The starting design was an 85-residue minibinder that sat with its first helix against a mostly helical face of a bacterial Hpt domain protein.

Target sequence: MESLEGQEAGNVARPARLEELEAQFDRDMAKELVSAYLEDTADVMEKMQESIFNRDGKSLKSHAHMLKGASRIVVAQELEGLCKEMEEYSLGANWLKAEALFEKLNRAFQELVEYLRQYLK

Starting binder sequence: MTYHRYTLPRRPEPPSAEDRALYARIIMALAAGDFDRAEALLQAAFDAGVLPDPDGLPPLRDRLPDIRVRMGPDHLTIEWWDDDQ

Predicted structure:
Amino acid sequence: MESLEGQEAGNVARPARLEELEAQFDRDMAKELVSAYLEDTADVMEKMQESIFNRDGKSLKSHAHMLKGASRIVVAQELEGLCKEMEEYSLGANWLKAEALFEKLNRAFQELVEYLRQYLK
Amino acid sequence: MTYHRYTLPRRPEPPSAEDRALYARIIMALAAGDFDRAEALLQAAFDAGVLPDPDGLPPLRDRLPDIRVRMGPDHLTIEWWDDDQ
């Protein structure tokens, strides 16, 4: 049995460019920023899901904007981009698109969180 | 419409563990748009002498529809525009 592409784990882009963070802040500061990220974003997926369920565009925009900014600091470019897209859907009341995007955004977030937790070990 | 900026050093030297944690919280609060918390943390940093008090940093929550946090080589910059209202 042969699978040419989907079996190579080392080809997956890293969730955050932590070497760039360390270049900007040194290692000790980078660890403090990652720790702050994990603390500040602990509830954000739950809050974002609630906002979508309630069709609360103002709340959704607020949570997406917060996560976008925090993700920019830790150089998590994929998640930052997904948050920008979610922010746009919240402004346009595009609830079907917001629901679909949330599944991808939540997956990217969970991958990032695991990556960041390993970094702090 | 008036352009404003405030510049923070990325690494206040020499940092203590407490100073690093406070500074990281400030950066994250600003980036996240939690301006009530960012303002309180900045004031704590000014009072403790961790950051120079800029004298006249405006209330962040009331007048800043957009804040940009930009990371430079030696510092980060908070940029905003006052509206005419």
């Amino acid at each position: 049995m042969e699978s040419l592409e989907g079996q190579e784990a080392g080809n997956v882009a890293r969730p955050a460019r932590l070497e760039e963070l360390e270049a900007q802040f040194d290692r000790d500061m980078a660890k403090e920023l990652v720790s702050a990220y994990l603390e500040d974003t602990a509830d954000v997926m739950e809050k974002m899901q609630e906002s979508i369920f309630n069709r609360d565009g103002k709340s959704l925009k607020s949570h997406a904007h917060m996560l976008k900014g925090a993700s920019r600091i830790v150089v998590a470019q994929e998640l930052e981009g997904l948050c920008k897209e979610m922010e746009e859907y919240s402004l346009g009341a595009n609830w079907l698109k917001a629901e679909a995007l949330f599944e991808k955004l939540n997956r990217a977030f969970q991958e990032l969180v695991e990556y960041l937790r390993q970094y702090l070990k | 419409m008036t352009y404003h900026r405030y510049t923070l050093p990325r690494r206040p030297e020499p940092p203590s563990a407490e100073d690093r944690a406070l500074y990281a919280r400030i950066i994250m609060a600003l980036a996240a748009g939690d301006f009530d918390r960012a303002e309180a943390l900045l004031q704590a940093a000014f009072d403790a002498g961790v950051l120079p008090d800029p004298d006249g940093l405006p209330p962040l929550r009331d007048r800043l529809p957009d804040i940009r946090v930009r990371m430079g080589p030696d510092h980060l910059t908070i940029e905003w525009w006052d509206d005419d209202q």

Along that helix, binder R20, Y23 and A24 covered the target stretch from D28 to L33, while I27, A31 and A32 reached toward target I73 and M66. Binder M28 lay among target L33, A36, Y37, D40, A70 and I73. Elsewhere, binder R37 formed a salt bridge with target D40, and binder R10, R11 and M71 gathered around target F25. All structures and binding changes here came from a model's predictions, not from measurement.

The first trial combined M28D and A32V, and with them the binder may well have bound far less avidly. The model could no longer place it on the target with confidence, so there were no new contacts to read. Aspartate would have put a negative charge in a largely hydrophobic site beside target D40, a plausible cause, though the valine may have contributed.

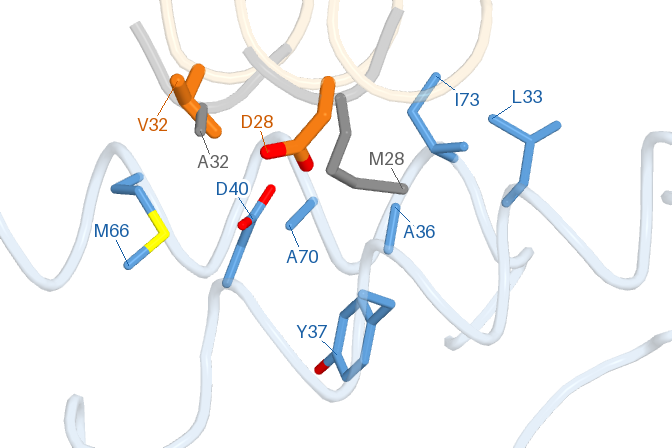
M28D and A32V near target L33, Y37, D40 and M66, with old side chains in gray, new ones in orange and target residues in blue. Here and below, any dashes link polar atoms that lie close in one sampled model; the text counts only contacts that most of the models share.

By the model's reckoning, the R20Q and A24R variant in trial 2 was a much weaker binder than the incumbent. It too lacked a reliable docked position. Binder R20 had rested on target D28 and M29, and binder A24 on target E32 and L33. A long arginine may not have fitted where alanine sat, and glutamine removed a positive charge from an acidic neighbourhood.

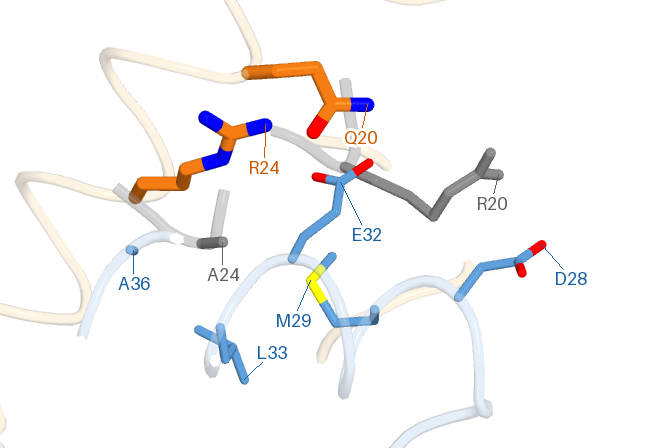
R20Q and A24R with target D28, M29, E32 and L33.

In trial 3, the Y23L and A32M replacements were predicted to help binding. Alanine at binder position 32 had reached only target M66, whereas the longer, flexible methionine also lay against D40 and A70. Leucine at 23 only grazed target M29, on which the tyrosine had rested, and binder M71 picked up that contact, while binder R10 left target F25. Better filling at 32 seemed the likelier explanation, although neither replacement was tested alone. Both were carried forward in the new incumbent.

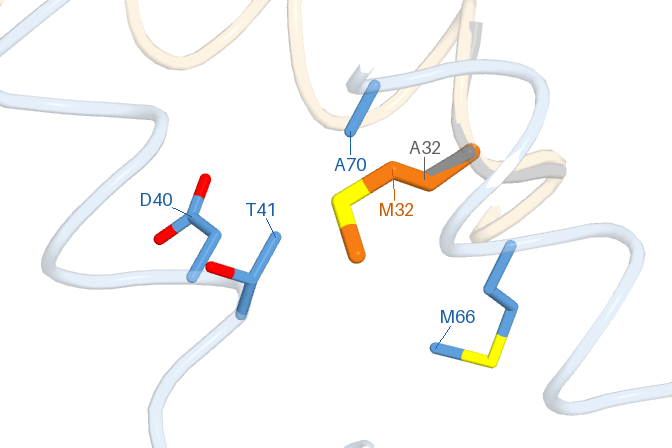
A32M with target D40, T41, M66 and A70.

With L23W and M28W in trial 4, the binder may well have held the target far more weakly. Binder W23 made no more of target M29 than leucine had. Binder W28 gained target T41 and a hydrogen bond to D40 but lost L33 and I73, and binder I27 also came off I73. New salt bridges from binder R20 to target D26 and D28 apparently could not make up for the disturbed hydrophobic packing.

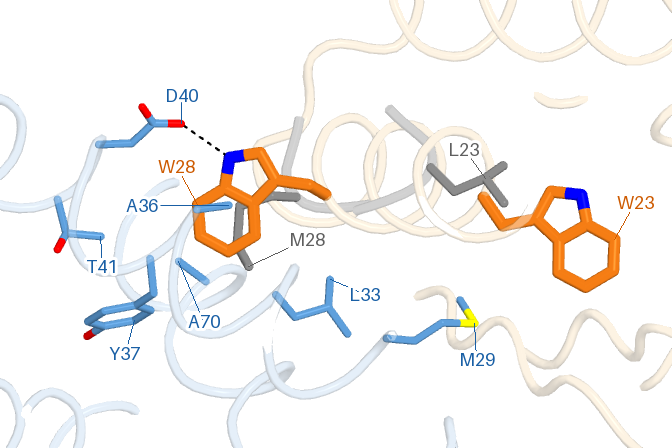
L23W and M28W with target M29, L33, Y37, D40 and T41.

Trial 5 paired M28V with M32W, which the model judged a far weaker binder than the incumbent. The short, branched valine kept only target A36 and D40, giving up L33, Y37, A70 and I73. The tryptophan spread onto target T41, V44 and L67. Extra bulk at binder position 32 probably could not repay the space vacated at 28, and may have been a burden itself.

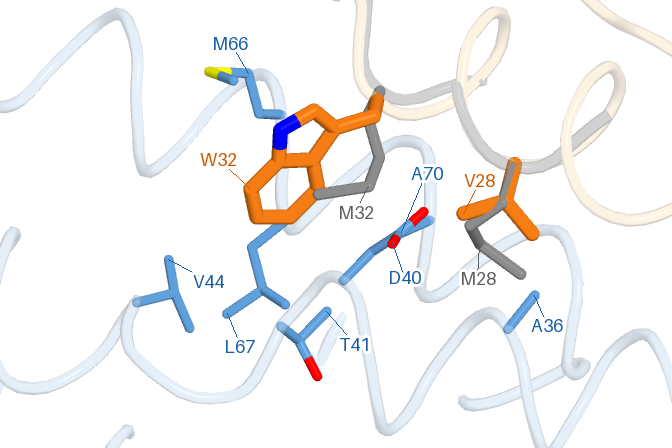
M28V and M32W with target A36, D40, V44, M66 and L67.

The M28Y and R37I replacements of trial 6 hurt predicted binding. Tyrosine kept most of the methionine's partners and hydrogen-bonded to the backbone of target L33, but it lost target D40. Isoleucine at binder position 37 gave up the salt bridge to that same aspartate and found no lasting partner. Either the lost charge pair or the rigid ring could have been responsible.

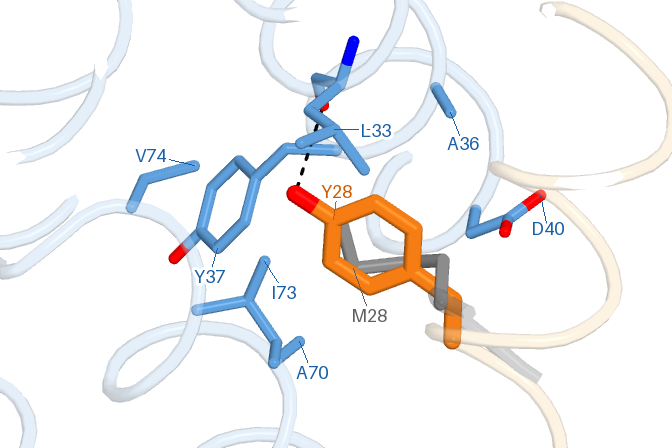
M28Y with target L33, A36, Y37, D40 and I73.

With L23P and M28F in trial 7, the binder was expected to bind much less avidly. Phenylalanine traded target D40 for V74 and otherwise kept the methionine's neighbours. Binder P23 still only brushed target M29, and binder R20 lost its hold on target D28 and M29. Proline lacks the backbone NH that a helix uses for hydrogen bonding, so distortion there may have mattered as much as the ring at 28.

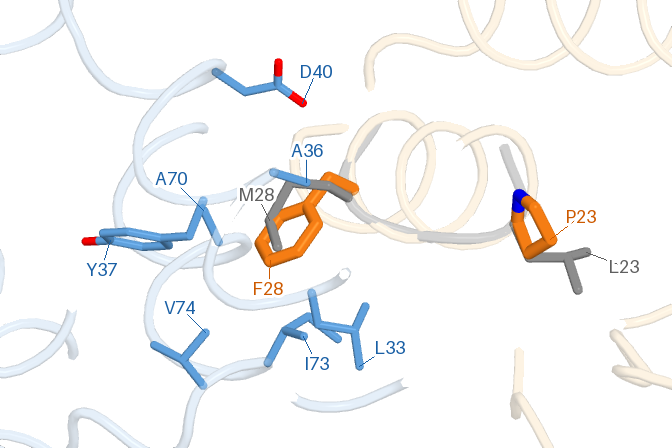
L23P and M28F with target L33, Y37, I73 and V74.

By the model's reckoning, M28W with V69M in trial 8 was far weaker than the incumbent. This time the tryptophan kept all the methionine's partners and added target T41 and a hydrogen bond to D40. Its neighbours suffered, however, as binder I27 lost target I73 and binder M32 lost target D40. Binder M69 also dropped the valine's faint contact with target F25 and I73. Both W28 variants pulled I27 off I73, suggesting that the large ring disrupted the packing around it.

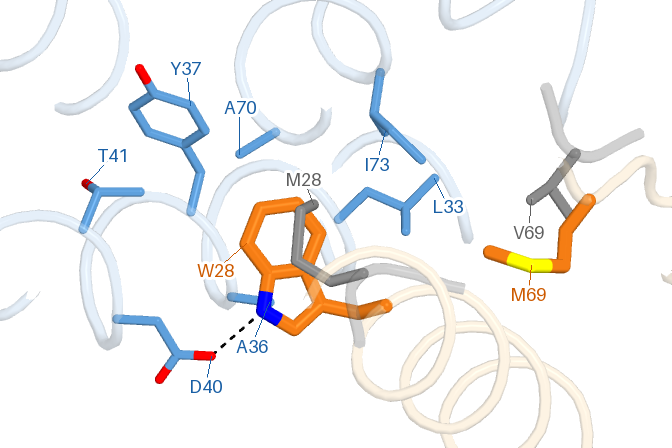
M28W and V69M with target L33, Y37, D40, T41 and I73.

In trial 9, the A24L and M71Q change was computed to weaken binding. Leucine added target F25 and M29 to the alanine's contacts, but the binder shifted, and its I27 lost target L33 and I73. The polar glutamine left target F25 and scarcely reached M29. The larger side chain at binder position 24 may have propped the helix away from the surface.

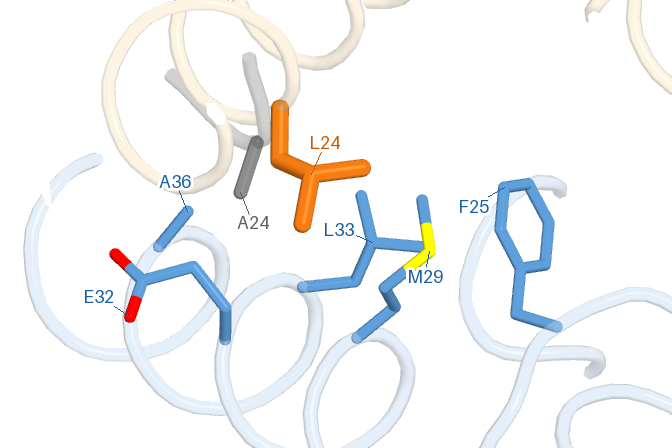
A24L with target F25, M29, E32 and L33.

With A17P and P65A in trial 10, the binder may well have bound about as before, and the incumbent stayed. Binder position 17 skimmed target E32 with either side chain. Binder A65 lost the backbone hydrogen bond that proline had made to target H65, which suggested that this peripheral bond was worth little.

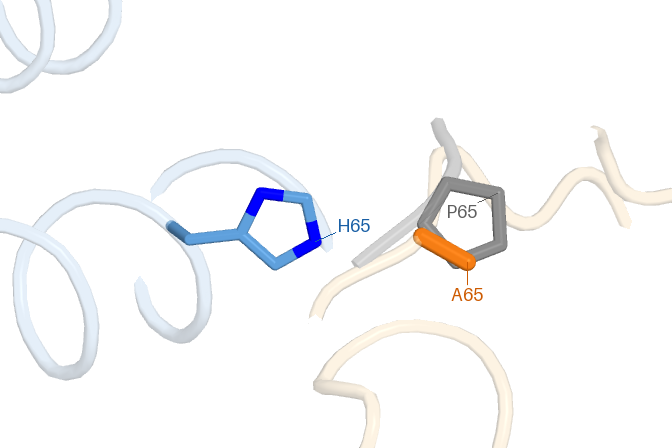
P65A with target H65.

The model rated the A24P and L64I variant of trial 11 a weaker binder than the incumbent. Proline kept target E32 and L33 and added M29, but binder R20 lost target D28 and M29, and binder M71 lost M29 too. Position 64 had no persistent target contact before or after, which pointed to proline within the binding helix as the likelier cause.

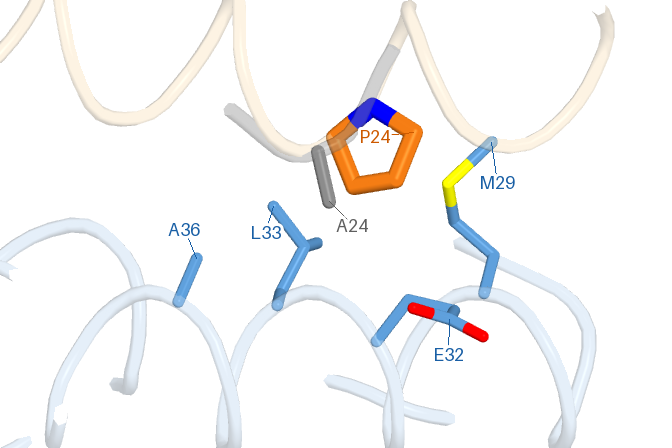
A24P with target M29, E32 and L33.

The A17G and L64F change in trial 12 was roughly neutral for predicted binding and was not kept. Glycine grazed target E32 as alanine had, and phenylalanine, like leucine, found no stable partner on the target. Both binder positions seemed tolerant because they lay at or beyond the rim of the interface.

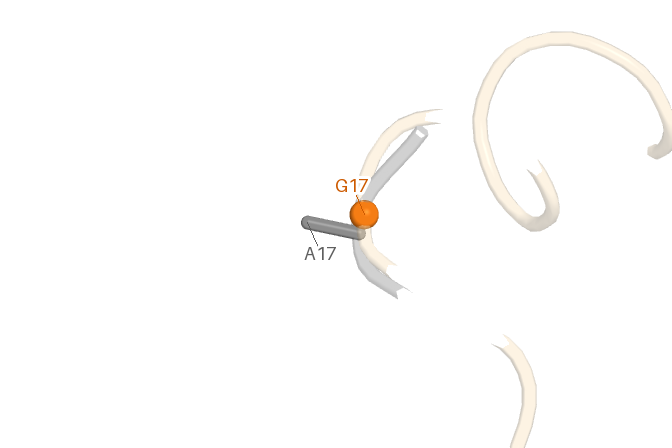
A17G, with no target residue close enough to be drawn.

With P52V and M71P in trial 13, the binder may well have bound the target more avidly. Binder position 52 made no sustained target contact in either form. Proline at 71 gave up target M29, stayed on F25 and gained a backbone hydrogen bond to target Q24. Its ring may have held the strand in a shape suited to that bond, though an indirect effect of V52 could not be excluded. Both replacements passed into the new incumbent.

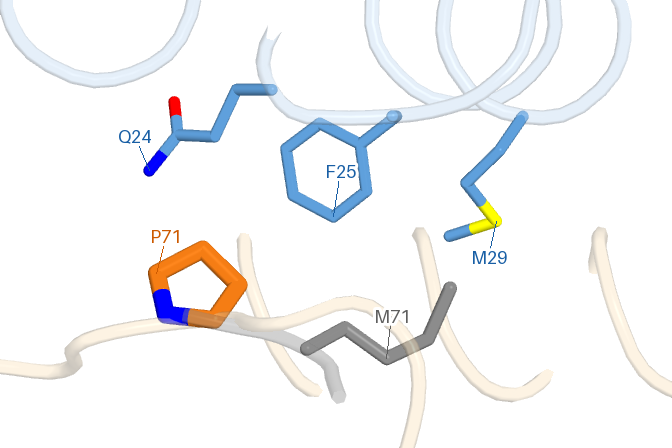
M71P with target Q24, F25 and M29.

In trial 14, the R20W and L23V variant came out of the model as a weaker binder than the incumbent. Binder V23 made fuller contact with target M29, but W20 kept only M29 and lost D28. As with the earlier glutamine, removing arginine beside an acidic patch was a plausible cost.

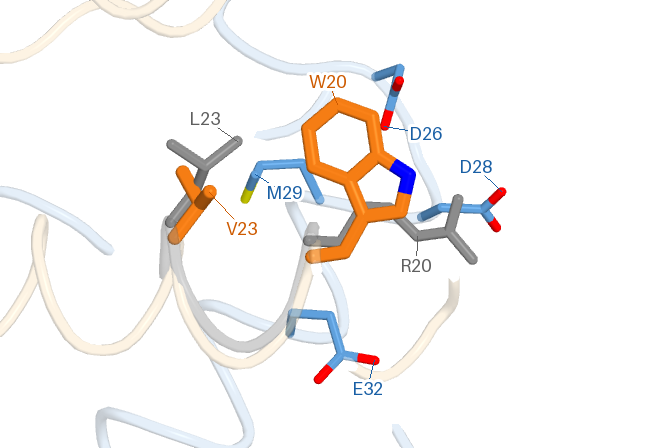
R20W and L23V with target D26, D28, M29 and E32.

The A24L and I27F replacements in trial 15 were predicted to hurt binding. Both reached target F25 while keeping their old partners, and the leucine added M29. However, binder R20 lost target D28 and binder A31 lost target G69. Added bulk in the middle of the helix seemed to cost contacts on either side.

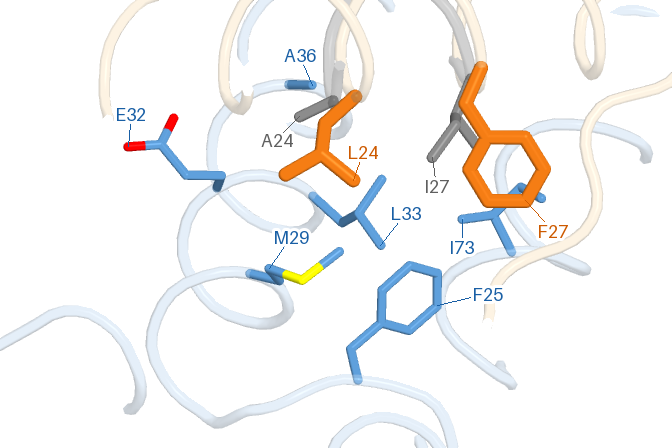
A24L and I27F with target F25, M29, L33 and I73.

With A24L and D66H in trial 16, the binder probably bound less avidly, according to the model. Histidine lost the aspartate's slight contact with target H65. Leucine again reached target F25 and M29, the binder shifted, and its I27 came off target L33 and I73. All the L24 variants also separated binder R20 from target D28, strengthening the case that leucine was too large here.

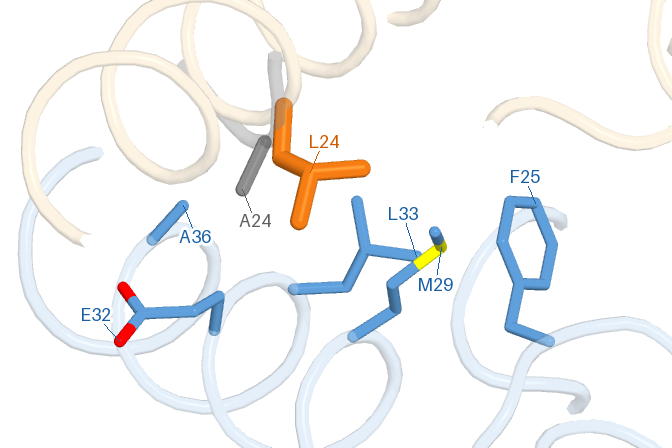
A24L with target F25, M29, E32 and L33.

By the model's reckoning, the L23I and A24E variant in trial 17 was a far weaker binder than the incumbent. Binder I23 settled onto target M29, and binder E24 kept the alanine's partners, so the contacts alone did not explain the drop. A reasonable inference was that the new carboxylate was repelled by target E32 and poorly solvated against L33.

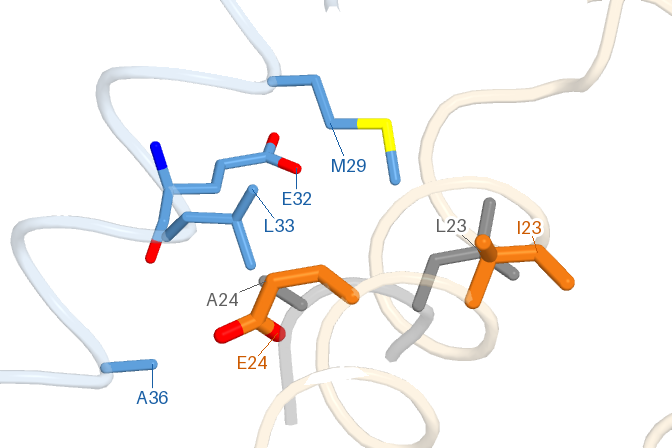
L23I and A24E with target M29, E32 and L33.

The best design overall was the one from trial 13, carrying Y23L, A32M, P52V and M71P. It had a confidently modelled interface and was predicted to bind better than the start.

Final binder sequence: MTYHRYTLPRRPEPPSAEDRALLARIIMALAMGDFDRAEALLQAAFDAGVLVDPDGLPPLRDRLPDIRVRPGPDHLTIEWWDDDQ

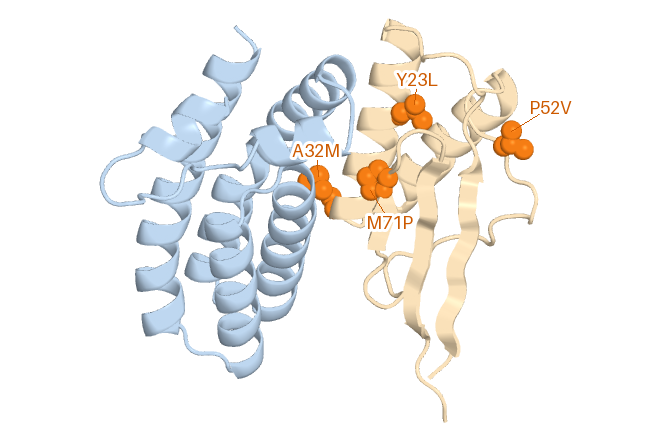
The final complex, with the target in pale blue, the binder in pale orange and the side chains that differ from the start as orange spheres.

Bearing in mind that every replacement was tested in a pair, the predictions favored a closely seated helix with flexible hydrophobic side chains at its centre. That meant methionine at binder position 28, among target L33, Y37, A70 and I73, and methionine at 32, across target D40, M66 and A70. Position 24 did best as a small alanine against target E32 and L33, with I27 and A31 covering target I73. Around this core, the favored design kept binder R20 near target D28, binder R37 paired with target D40, and binder P71 beside target Q24 and F25.

The choices to avoid, on these predictions, were aromatic, short or acidic side chains at 28, anything larger or charged at 24, proline at 23 or 24, and loss of either arginine. Extra contacts from a bulky residue were a poor bargain whenever its neighbours lost theirs.